Interviewer: Which surface of the target does the binder cover?

Designer: The target is a bacterial Sua5/YciO/YrdC/YwlC family protein, and the binder, a nanobody, covers two helical stretches and the neighbouring loop and strand residues. The structures and outcomes here may be plausible, but all are computed, not measured.

Interviewer: The target sequence is: MHTVLLAQTDTTVGFLSQDARKLALIKERPDNKPFIQSFDSLQRYSEMGGRVPQKFKNRVRRSKAKTFVINNRSIRIVSSGEHHHLLKQYGWLYSTSANAKGCAFERGFAQSQADIVVEDSRGLYEGKPSSIYRLNAKQIKRLR

The starting nanobody, numbered sequentially rather than by an antibody scheme, is: EVQLVESGGGLVQAGGSLRLSCVASGITIENRNIAWYRQPPGNERDWVATINKRKPVPADSVKGRFTVSRDNAKNTLYLQMNSLEPEDTATYYCWDRDDGIWGQGTLVTVSS

Predicted structure:
């Protein structure tokens, strides 16, 4: 999937795609910098080779607006809500904030860069960033 | 090889008009996402306007004054700039989203 979407995520308005290179070009960001990968379920993450220790699966499955760093990959599980419905159509998408490099969100720019604009009753606006946690076999530790 | 070549820049008095061209080769511009950016002297590059499959979208700072359009037969993108202000002085670039290609730029100077 090479389409660039503009949508309100579970945190903030974002650009979404399965094509990380297109997102990197829009953000003027080096190709080697990973984007957050959002999944419609923990099962989807597991089907794609991801692993979460059994003792943490329910915490990850029930998480809201949390990004987990697992083996240097930033991932998010979005199991419910309006953003889940969008993710379910694709299974997973890379995501990043919908702003030009060094700028705040501006609707004109964001709409100009997207192939498809997905707008639900929430509208499109700059929201709070997710919490970030490192997850390994022993612990979940908050990083920010 | 994908190339974008801008032209049409120059010196113009405030209140004047200018039309920039961006000729593409190595790609077909029809239905592509192609944008105009500008870099004022000593400043960061700013988005000016984009044409995509859905519609042309100008930045708020130029809305009503600048119009982006394309001529598919000539494989050319245009930026019509009206009611120019000294703050519009910049090097103007076209940029192709899908391949990440920039043109070389064309200088527009708006005098008081």
């Amino acid at each position: 999937m090479h389409t660039v979407l503009l949508a309100q995520t579970d945190t903030t308005v974002g650009f979404l795609s399965q094509d990380a290179r297109k997102l990197a070009l829009i953000k003027e960001r080096p190709d080697n910098k990973p984007f957050i990968q959002s999944f419609d379920s923990l099962q989807r993450y597991s089907e794609m080779g991801g692993r979460v220790p059994q003792k943490f699966k329910n915490r990850v499955r029930r998480s809201k607006a949390k990004t987990f760093v697992i083996n240097n990959r930033s991932i998010r599980i979005v199991s419910s809500g309006e953003h889940h419905h969008l993710l379910k159509q694709y299974g997973w998408l890379y995501s990043t904030s919908a702003n030009a490099k060094g700028c705040a969100f501006e609707r004109g720019f964001a709409q100009s860069q997207a192939d498809i604009v997905v707008e639900d009753s929430r509208g499109l606006y700059e929201g709070k960033p997710s919490s970030i946690y490192r997850l390994n076999a022993k612990q979940i530790k908050r990083l920010r | 090889e994908v190339q974008l070549v801008e032209s049409g820049g120059g010196l113009v008095q405030a209140g004047g008009s200018l039309r920039l061209s961006c000729v593409a080769s190595g790609i077909t511009i029809e239905n592509r996402n192609i944008a105009w950016y500008r870099q004022p002297p000593g400043n960061e590059r700013d988005w000016v306007a984009t044409i995509n499959k859905r519609k042309p979208v100008p930045a708020d700072s130029v809305k009503g004054r600048f119009t982006v359009s394309r001529d598919n037969a000539k494989n050319t993108l245009y930026l019509q700039m009206n009611s120019l202000e000294p703050e519009d002085t910049a090097t103007y670039y076209c940029w192709d989203r899908d391949d990440g290609i920039w043109g070389q730029g064309t200088l527009v100077t708006v005098s008081s």

Each round mutates the best binder so far, the reference. What does V57W do?

Designer: The binder's Val57, in CDR2, rests against the target's Gly108 and Ser112. With tryptophan, predicted binding is stronger, and this becomes the reference. The ring lies on Gln111 and Ser112, probably covering more helix. The binder's Trp47 and Asp60 gain contact with target Glu106, although Trp47 and Thr50 each lose a contact with Ser112.

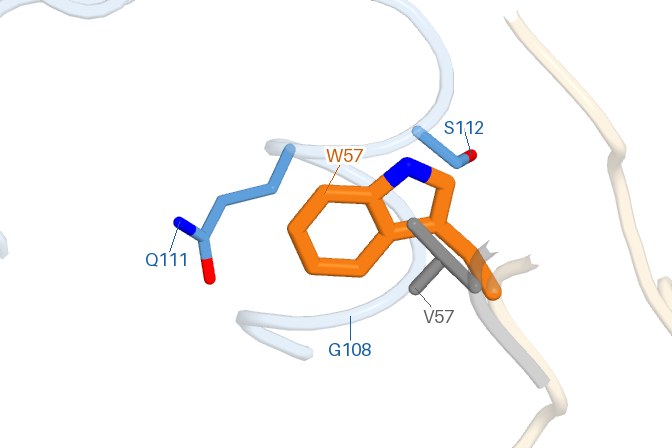
V57W beside Gly108, Gln111 and Ser112, with the old side chain gray, the new one orange and target residues blue. These views use one predicted model apiece and draw its polar contacts as dashes; the text follows the consensus of the predictions, so the two can differ.

Interviewer: And T50N+R97N?

Designer: Thr50, in CDR2, touches target Ser112. Arg97, in CDR3, forms a salt bridge with target Asp115, hydrogen-bonds to the Gln113 backbone and leans on Ile26, near the like-charged Lys22. The variant is far inferior by the score. No reliable pose emerges, and either mutation could be responsible.

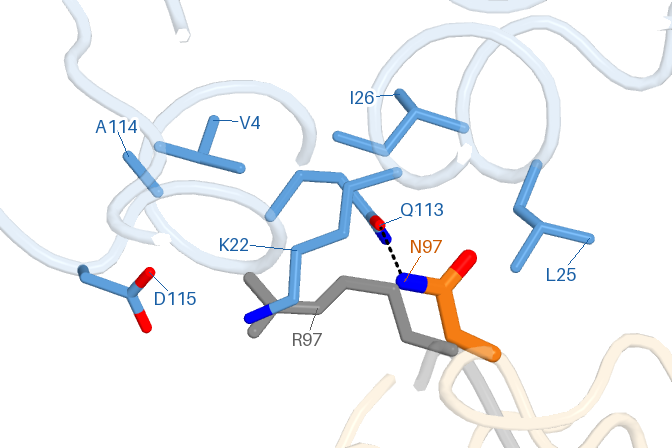
R97N with target Ile26, Gln113 and Asp115.

Interviewer: What about N33Q?

Designer: Asn33, in CDR1, hydrogen-bonds to the backbone of target Ser112. Predicted affinity is lower with glutamine. It touches Gln113 and bonds to that backbone instead, so the longer amide may fit less comfortably.

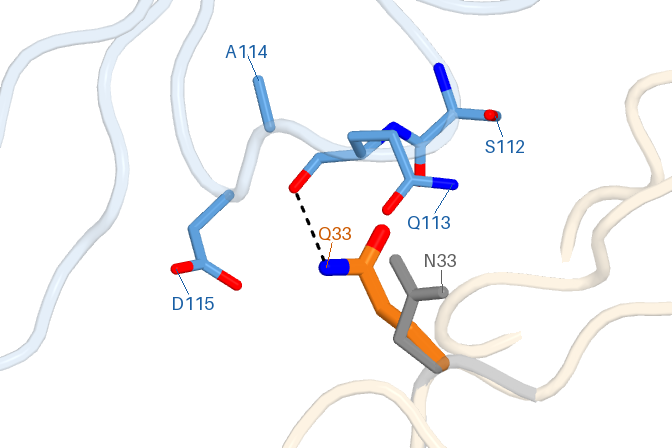
N33Q with target Ser112 and Gln113.

Interviewer: How does R54W+D99A fare?

Designer: Arg54, in CDR2, bonds to the target backbone at Gln111, Ala114 and Asp115, while Asp99, in CDR3, uses its own backbone to bond to target Arg21. Predicted binding is about the same, so the reference stays. Trp54 rests on Asp115 and Ala99 only grazes Arg21. Trp57 gains target Gly108 as Trp47 loses Glu106, so gains and losses may cancel.

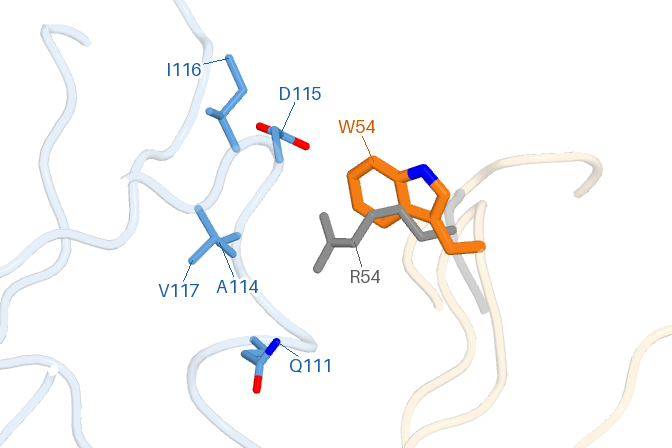
R54W with target Gln111, Ala114 and Asp115.

Interviewer: What happens with W95L+D99H?

Designer: Trp95, in CDR3, sits against target Leu25 and Ile26, and Asp99 has its bond to Arg21. The pair is predicted to destabilize the complex greatly, leaving no dependable pose. Leucine may cover too little of that hydrophobic patch, though the histidine could also matter.

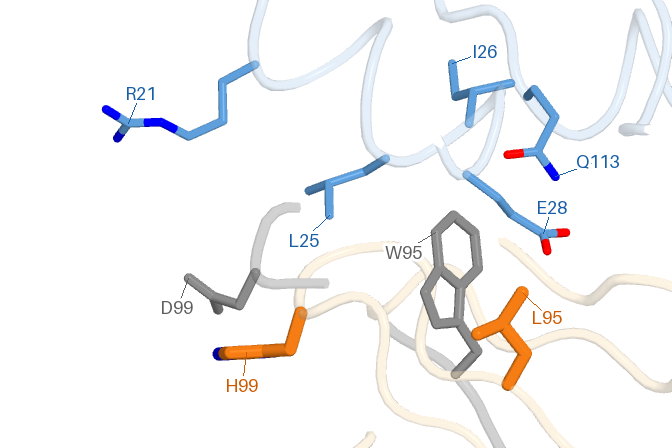
W95L+D99H with target Arg21, Leu25 and Ile26.

Interviewer: And A59I+R97S?

Designer: Ala59, in CDR2, only brushes target Glu106, whereas Arg97 engages Ile26, Gln113 and Asp115. This is expected to be a much weaker binder. Its placement is uncertain, and the lost salt bridge is a plausible cause.

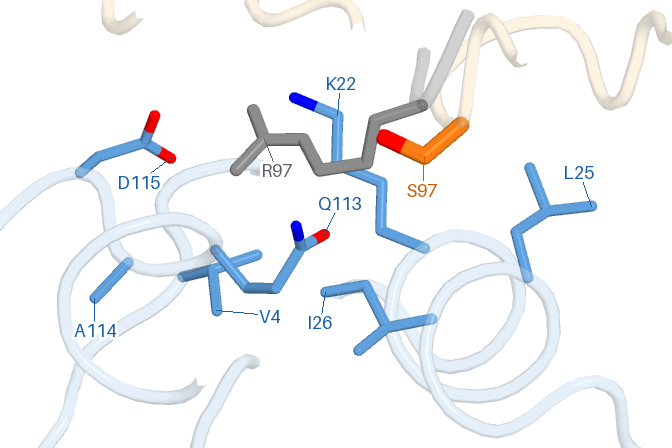
R97S, overlaid on the earlier pose, with target Ile26, Gln113 and Asp115.

Interviewer: What does R97Q do alone?

Designer: It replaces that same salt-bridging arginine with a neutral amide. Predicted affinity is far lower, with no settled pose. This isolates position 97 and suggests that hydrogen-bonding ability cannot replace arginine's reach and charge.

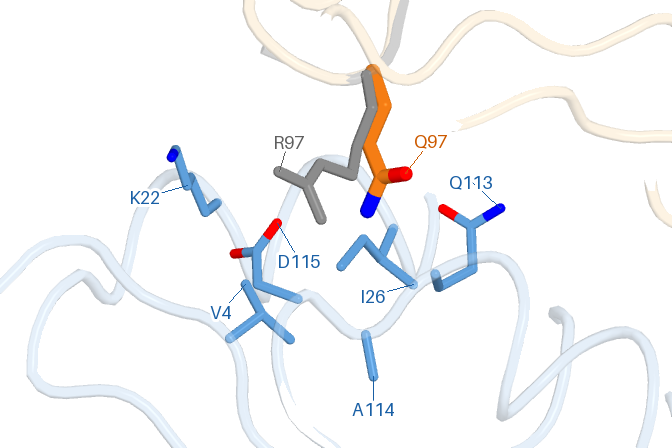
R97Q, overlaid on the earlier pose, with target Gln113 and Asp115.

Interviewer: And R97E?

Designer: Arg97 lies near the target's positive Lys22 as well as its negative Asp115, and this reverses its charge. Predicted binding is much weaker, without a trustworthy pose. Any attraction to Lys22 seems unable to repay the lost arginine contacts and likely repulsion from Asp115.

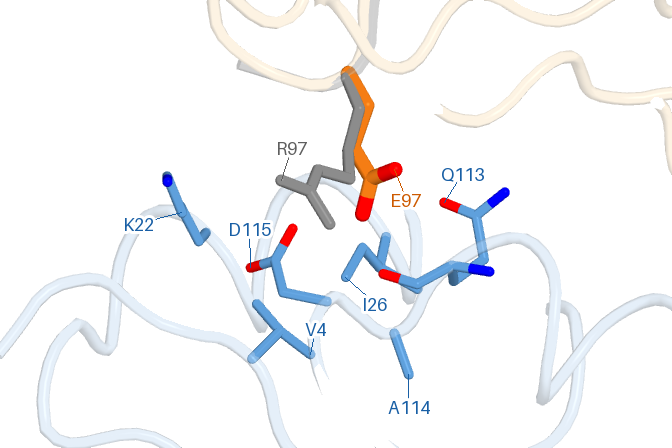
R97E, overlaid on the earlier pose, with target Lys22 and Asp115.

Interviewer: What comes of N33I+D99Y?

Designer: Asn33 bonds to the target's Ser112 backbone, and Asp99 to Arg21. The variant is superior by the score and becomes the reference. Ile33 nestles against Gln113, Tyr99 skims Arg21 and Leu25, and the binder's Thr50 regains its hydrogen bond to Ser112. Nonpolar packing may help, but neither mutation can be credited separately.

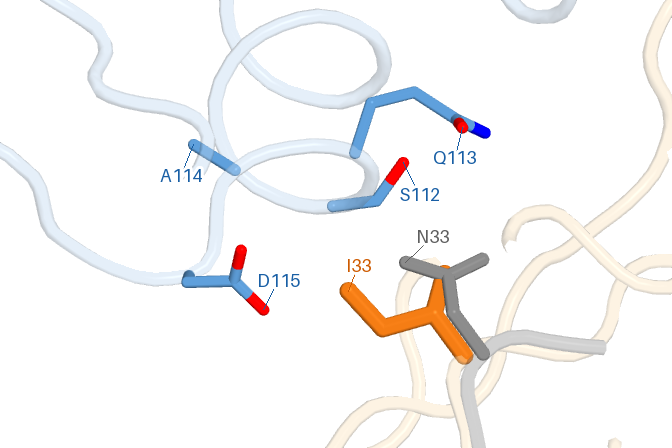
N33I with target Ser112 and Gln113.

Interviewer: How about R54K+Y99F?

Designer: In this reference, Arg54 has no persistent target contact, and Tyr99 only skims Arg21 and Leu25. Predicted affinity is essentially unchanged, and the reference stands. Lys54 stays unengaged, Phe99 makes a backbone bond to Arg21, and the binder's Asn52 gains one to the Ala114 backbone. Both positions seem to tolerate conservative swaps.

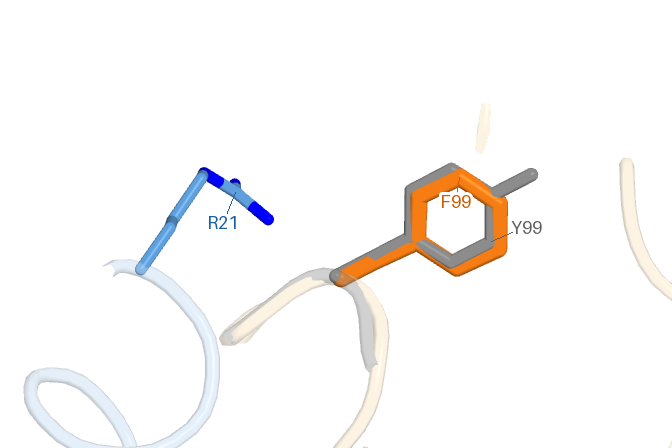
Y99F beside target Arg21.

Interviewer: And T50S+D98G?

Designer: Thr50 now hydrogen-bonds to target Ser112 and Gln113. Asp98, in CDR3, has a salt bridge with target Lys22 and a backbone bond to Arg21. The pair is predicted to destabilize the complex severely. No credible pose results; glycine removes the charge and may loosen the loop, though its effect is not isolated.

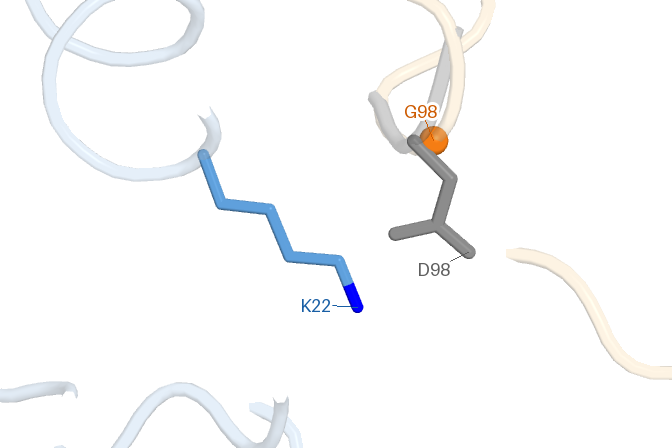
D98G, overlaid on the earlier pose, beside target Lys22.

Interviewer: What about T50I+R97Y+G100N?

Designer: Thr50 has those two hydrogen bonds, Arg97 now also touches target Val4, and Gly100, in CDR3, lightly meets Leu25. The result is far inferior by the score. The pose is unresolved, perhaps because both the hydroxyl at 50 and the charge at 97 are gone.

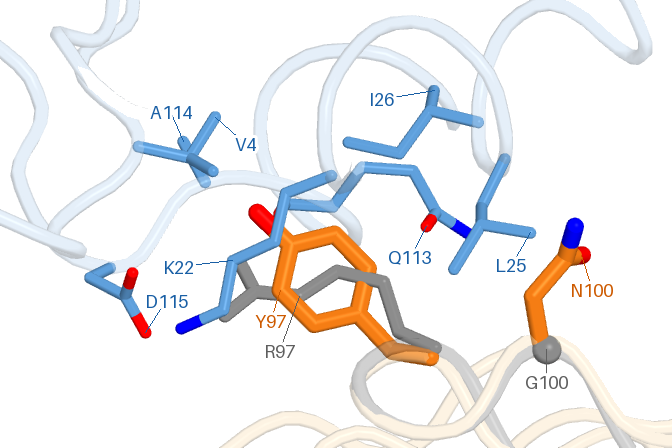
R97Y+G100N, overlaid on the earlier pose, with target Leu25, Ile26 and Asp115.

Interviewer: And I33L+T50I?

Designer: Ile33 rests on target Gln113, while Thr50 bonds to it and to Ser112. A much weaker binder is expected, with no firm placement. Isoleucine at 50 cannot make those side-chain bonds, although leucine's different branching at 33 could contribute.

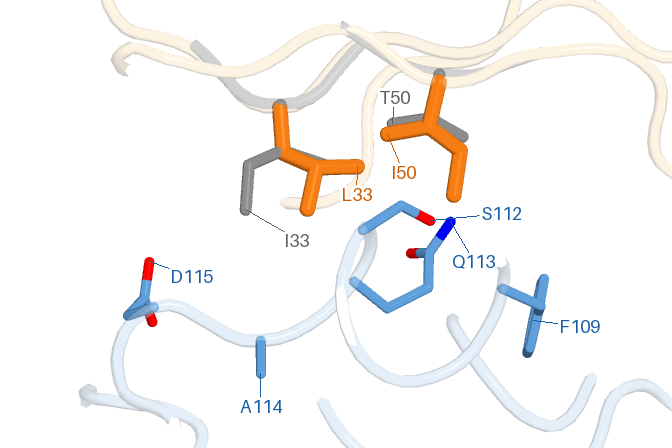
I33L+T50I, overlaid on the earlier pose, with target Ser112 and Gln113.

Interviewer: What does T50N+N52G+A59P give?

Designer: All are in CDR2: Thr50 bonds to target Ser112 and Gln113, Asn52 to the backbone of Gln111 and Ser112, and Ala59 brushes Glu106. Predicted binding is far weaker. There is no reliable pose to inspect, but glycine and proline might reshape the loop while its hydrogen bonds are disturbed.

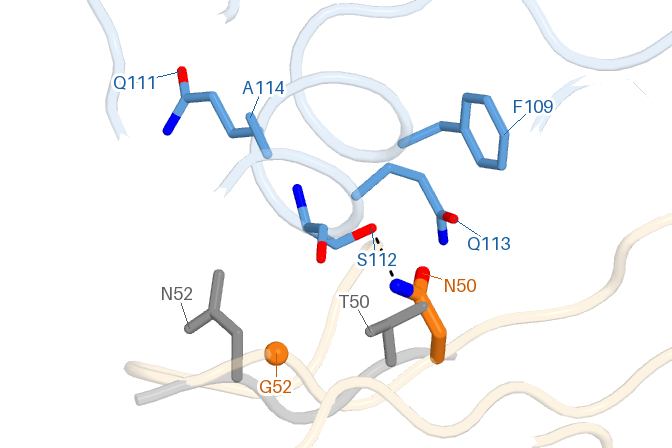
T50N+N52G with target Gln111, Ser112 and Gln113.

Interviewer: And T50H+W57V?

Designer: Thr50 bonds to the target helix, where Trp57 now covers Gly108, Gln111 and Ser112. Predicted affinity is much lower, and the pose is doubtful. The starting design has valine at 57, so crowding by histidine may add to the cost of losing the ring.

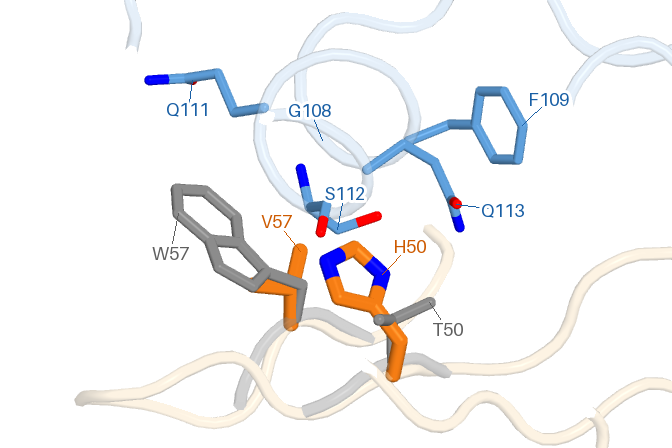
T50H+W57V, overlaid on the earlier pose, with target Gly108, Gln111 and Ser112.

Interviewer: How does Y99W+G100L do?

Designer: Both old residues lightly touch target Leu25, and Tyr99 also Arg21. The variant is far inferior by the score and has no convincing pose. Such faint contacts do not explain this; the loop may need glycine's flexibility or lack room.

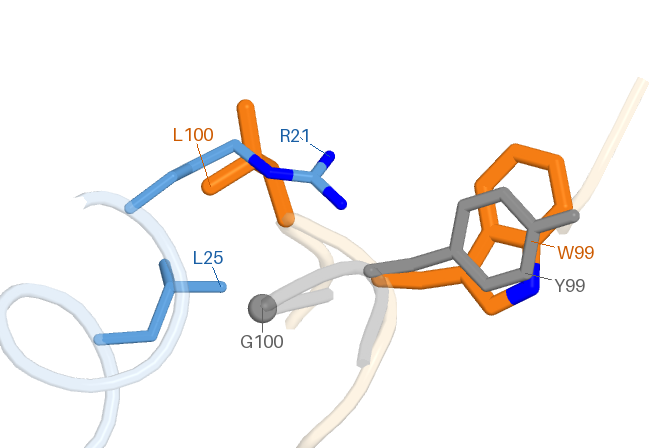
Y99W+G100L with target Arg21 and Leu25.

Interviewer: What about A35N+T50S+K55G?

Designer: Ala35 in CDR1 and Lys55 in CDR2 make no lasting target contact, while Thr50 bonds to Ser112 and Gln113. Together the mutations are predicted to stabilize the complex, giving a new reference. Asn35 adds a hydrogen bond to Gln113, Ser50 keeps both bonds and Gly55 stays clear, though Trp95 loses target Ile26. The added bond may help, but is not isolated. Serine's fit here points to D98G as the likelier problem in T50S+D98G.

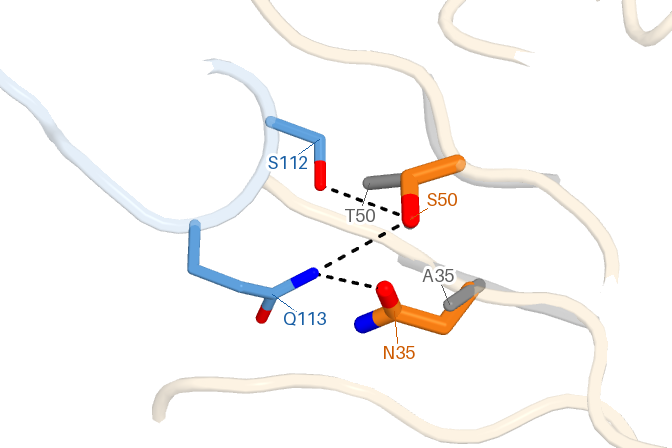
A35N+T50S with target Ser112 and Gln113.

Interviewer: And I33Q+R97V+Y99E?

Designer: Ile33 touches target Gln113, Arg97 retains its contacts including Asp115, and Tyr99 now has a backbone bond to Arg21. This is expected to be a far weaker binder. No clear pose emerges, as with every other replacement of Arg97, though the accompanying mutations may contribute.

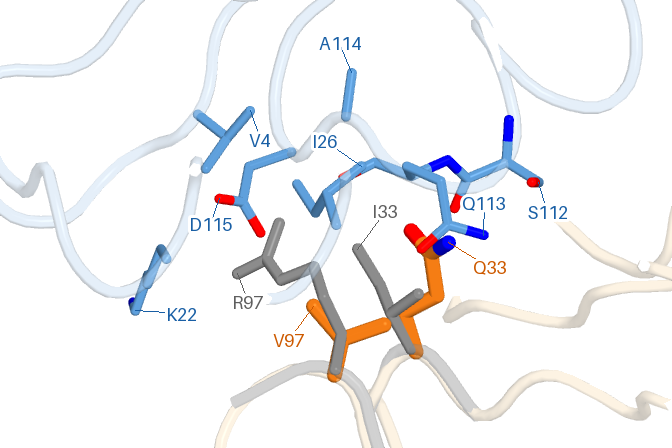
I33Q+R97V, overlaid on the earlier pose, with target Ile26, Gln113 and Asp115.

Interviewer: Which design is best overall?

Designer: The one carrying N33I+A35N+T50S+K55G+W57W's parent mutation V57W, along with D99Y. Its predicted binding is far stronger than the start's, and its modelled interface is confident.

Its sequence is: EVQLVESGGGLVQAGGSLRLSCVASGITIENRIINWYRQPPGNERDWVASINKRGPWPADSVKGRFTVSRDNAKNTLYLQMNSLEPEDTATYYCWDRDYGIWGQGTLVTVSS

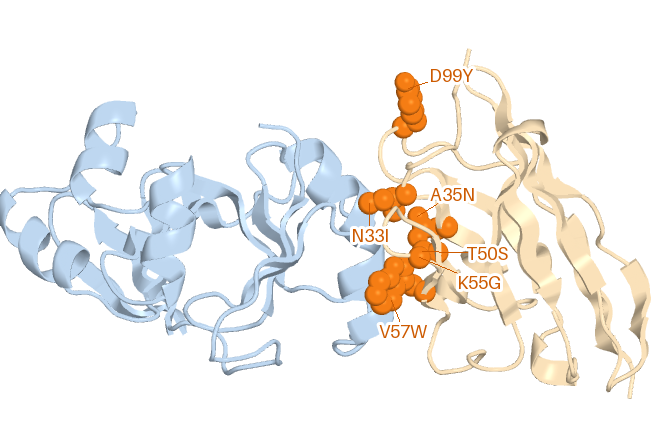
The final complex, with the target pale blue, the binder pale orange and side chains that differ from the start as orange spheres.

Interviewer: What does this target want from a binder?

Designer: The predictions favor arginine at 97, reaching target Asp115, Gln113 and Ile26, and probably aspartate at 98 opposite Lys22. Along the target's Gly108 to Gln113 helix, they favor tryptophan at 57 and a small hydroxyl side chain at 50, supported by Trp47 and Asn52. Ile33 and Asn35 suit Gln113, and Trp95 covers Leu25, though none is tested alone. Positions 54 and 99 allow some variety. The predictions argue against replacing Arg97 or putting glutamine at 33 and, from combined mutations only, against larger side chains at 50 or 100 and smaller ones at 95 or 98.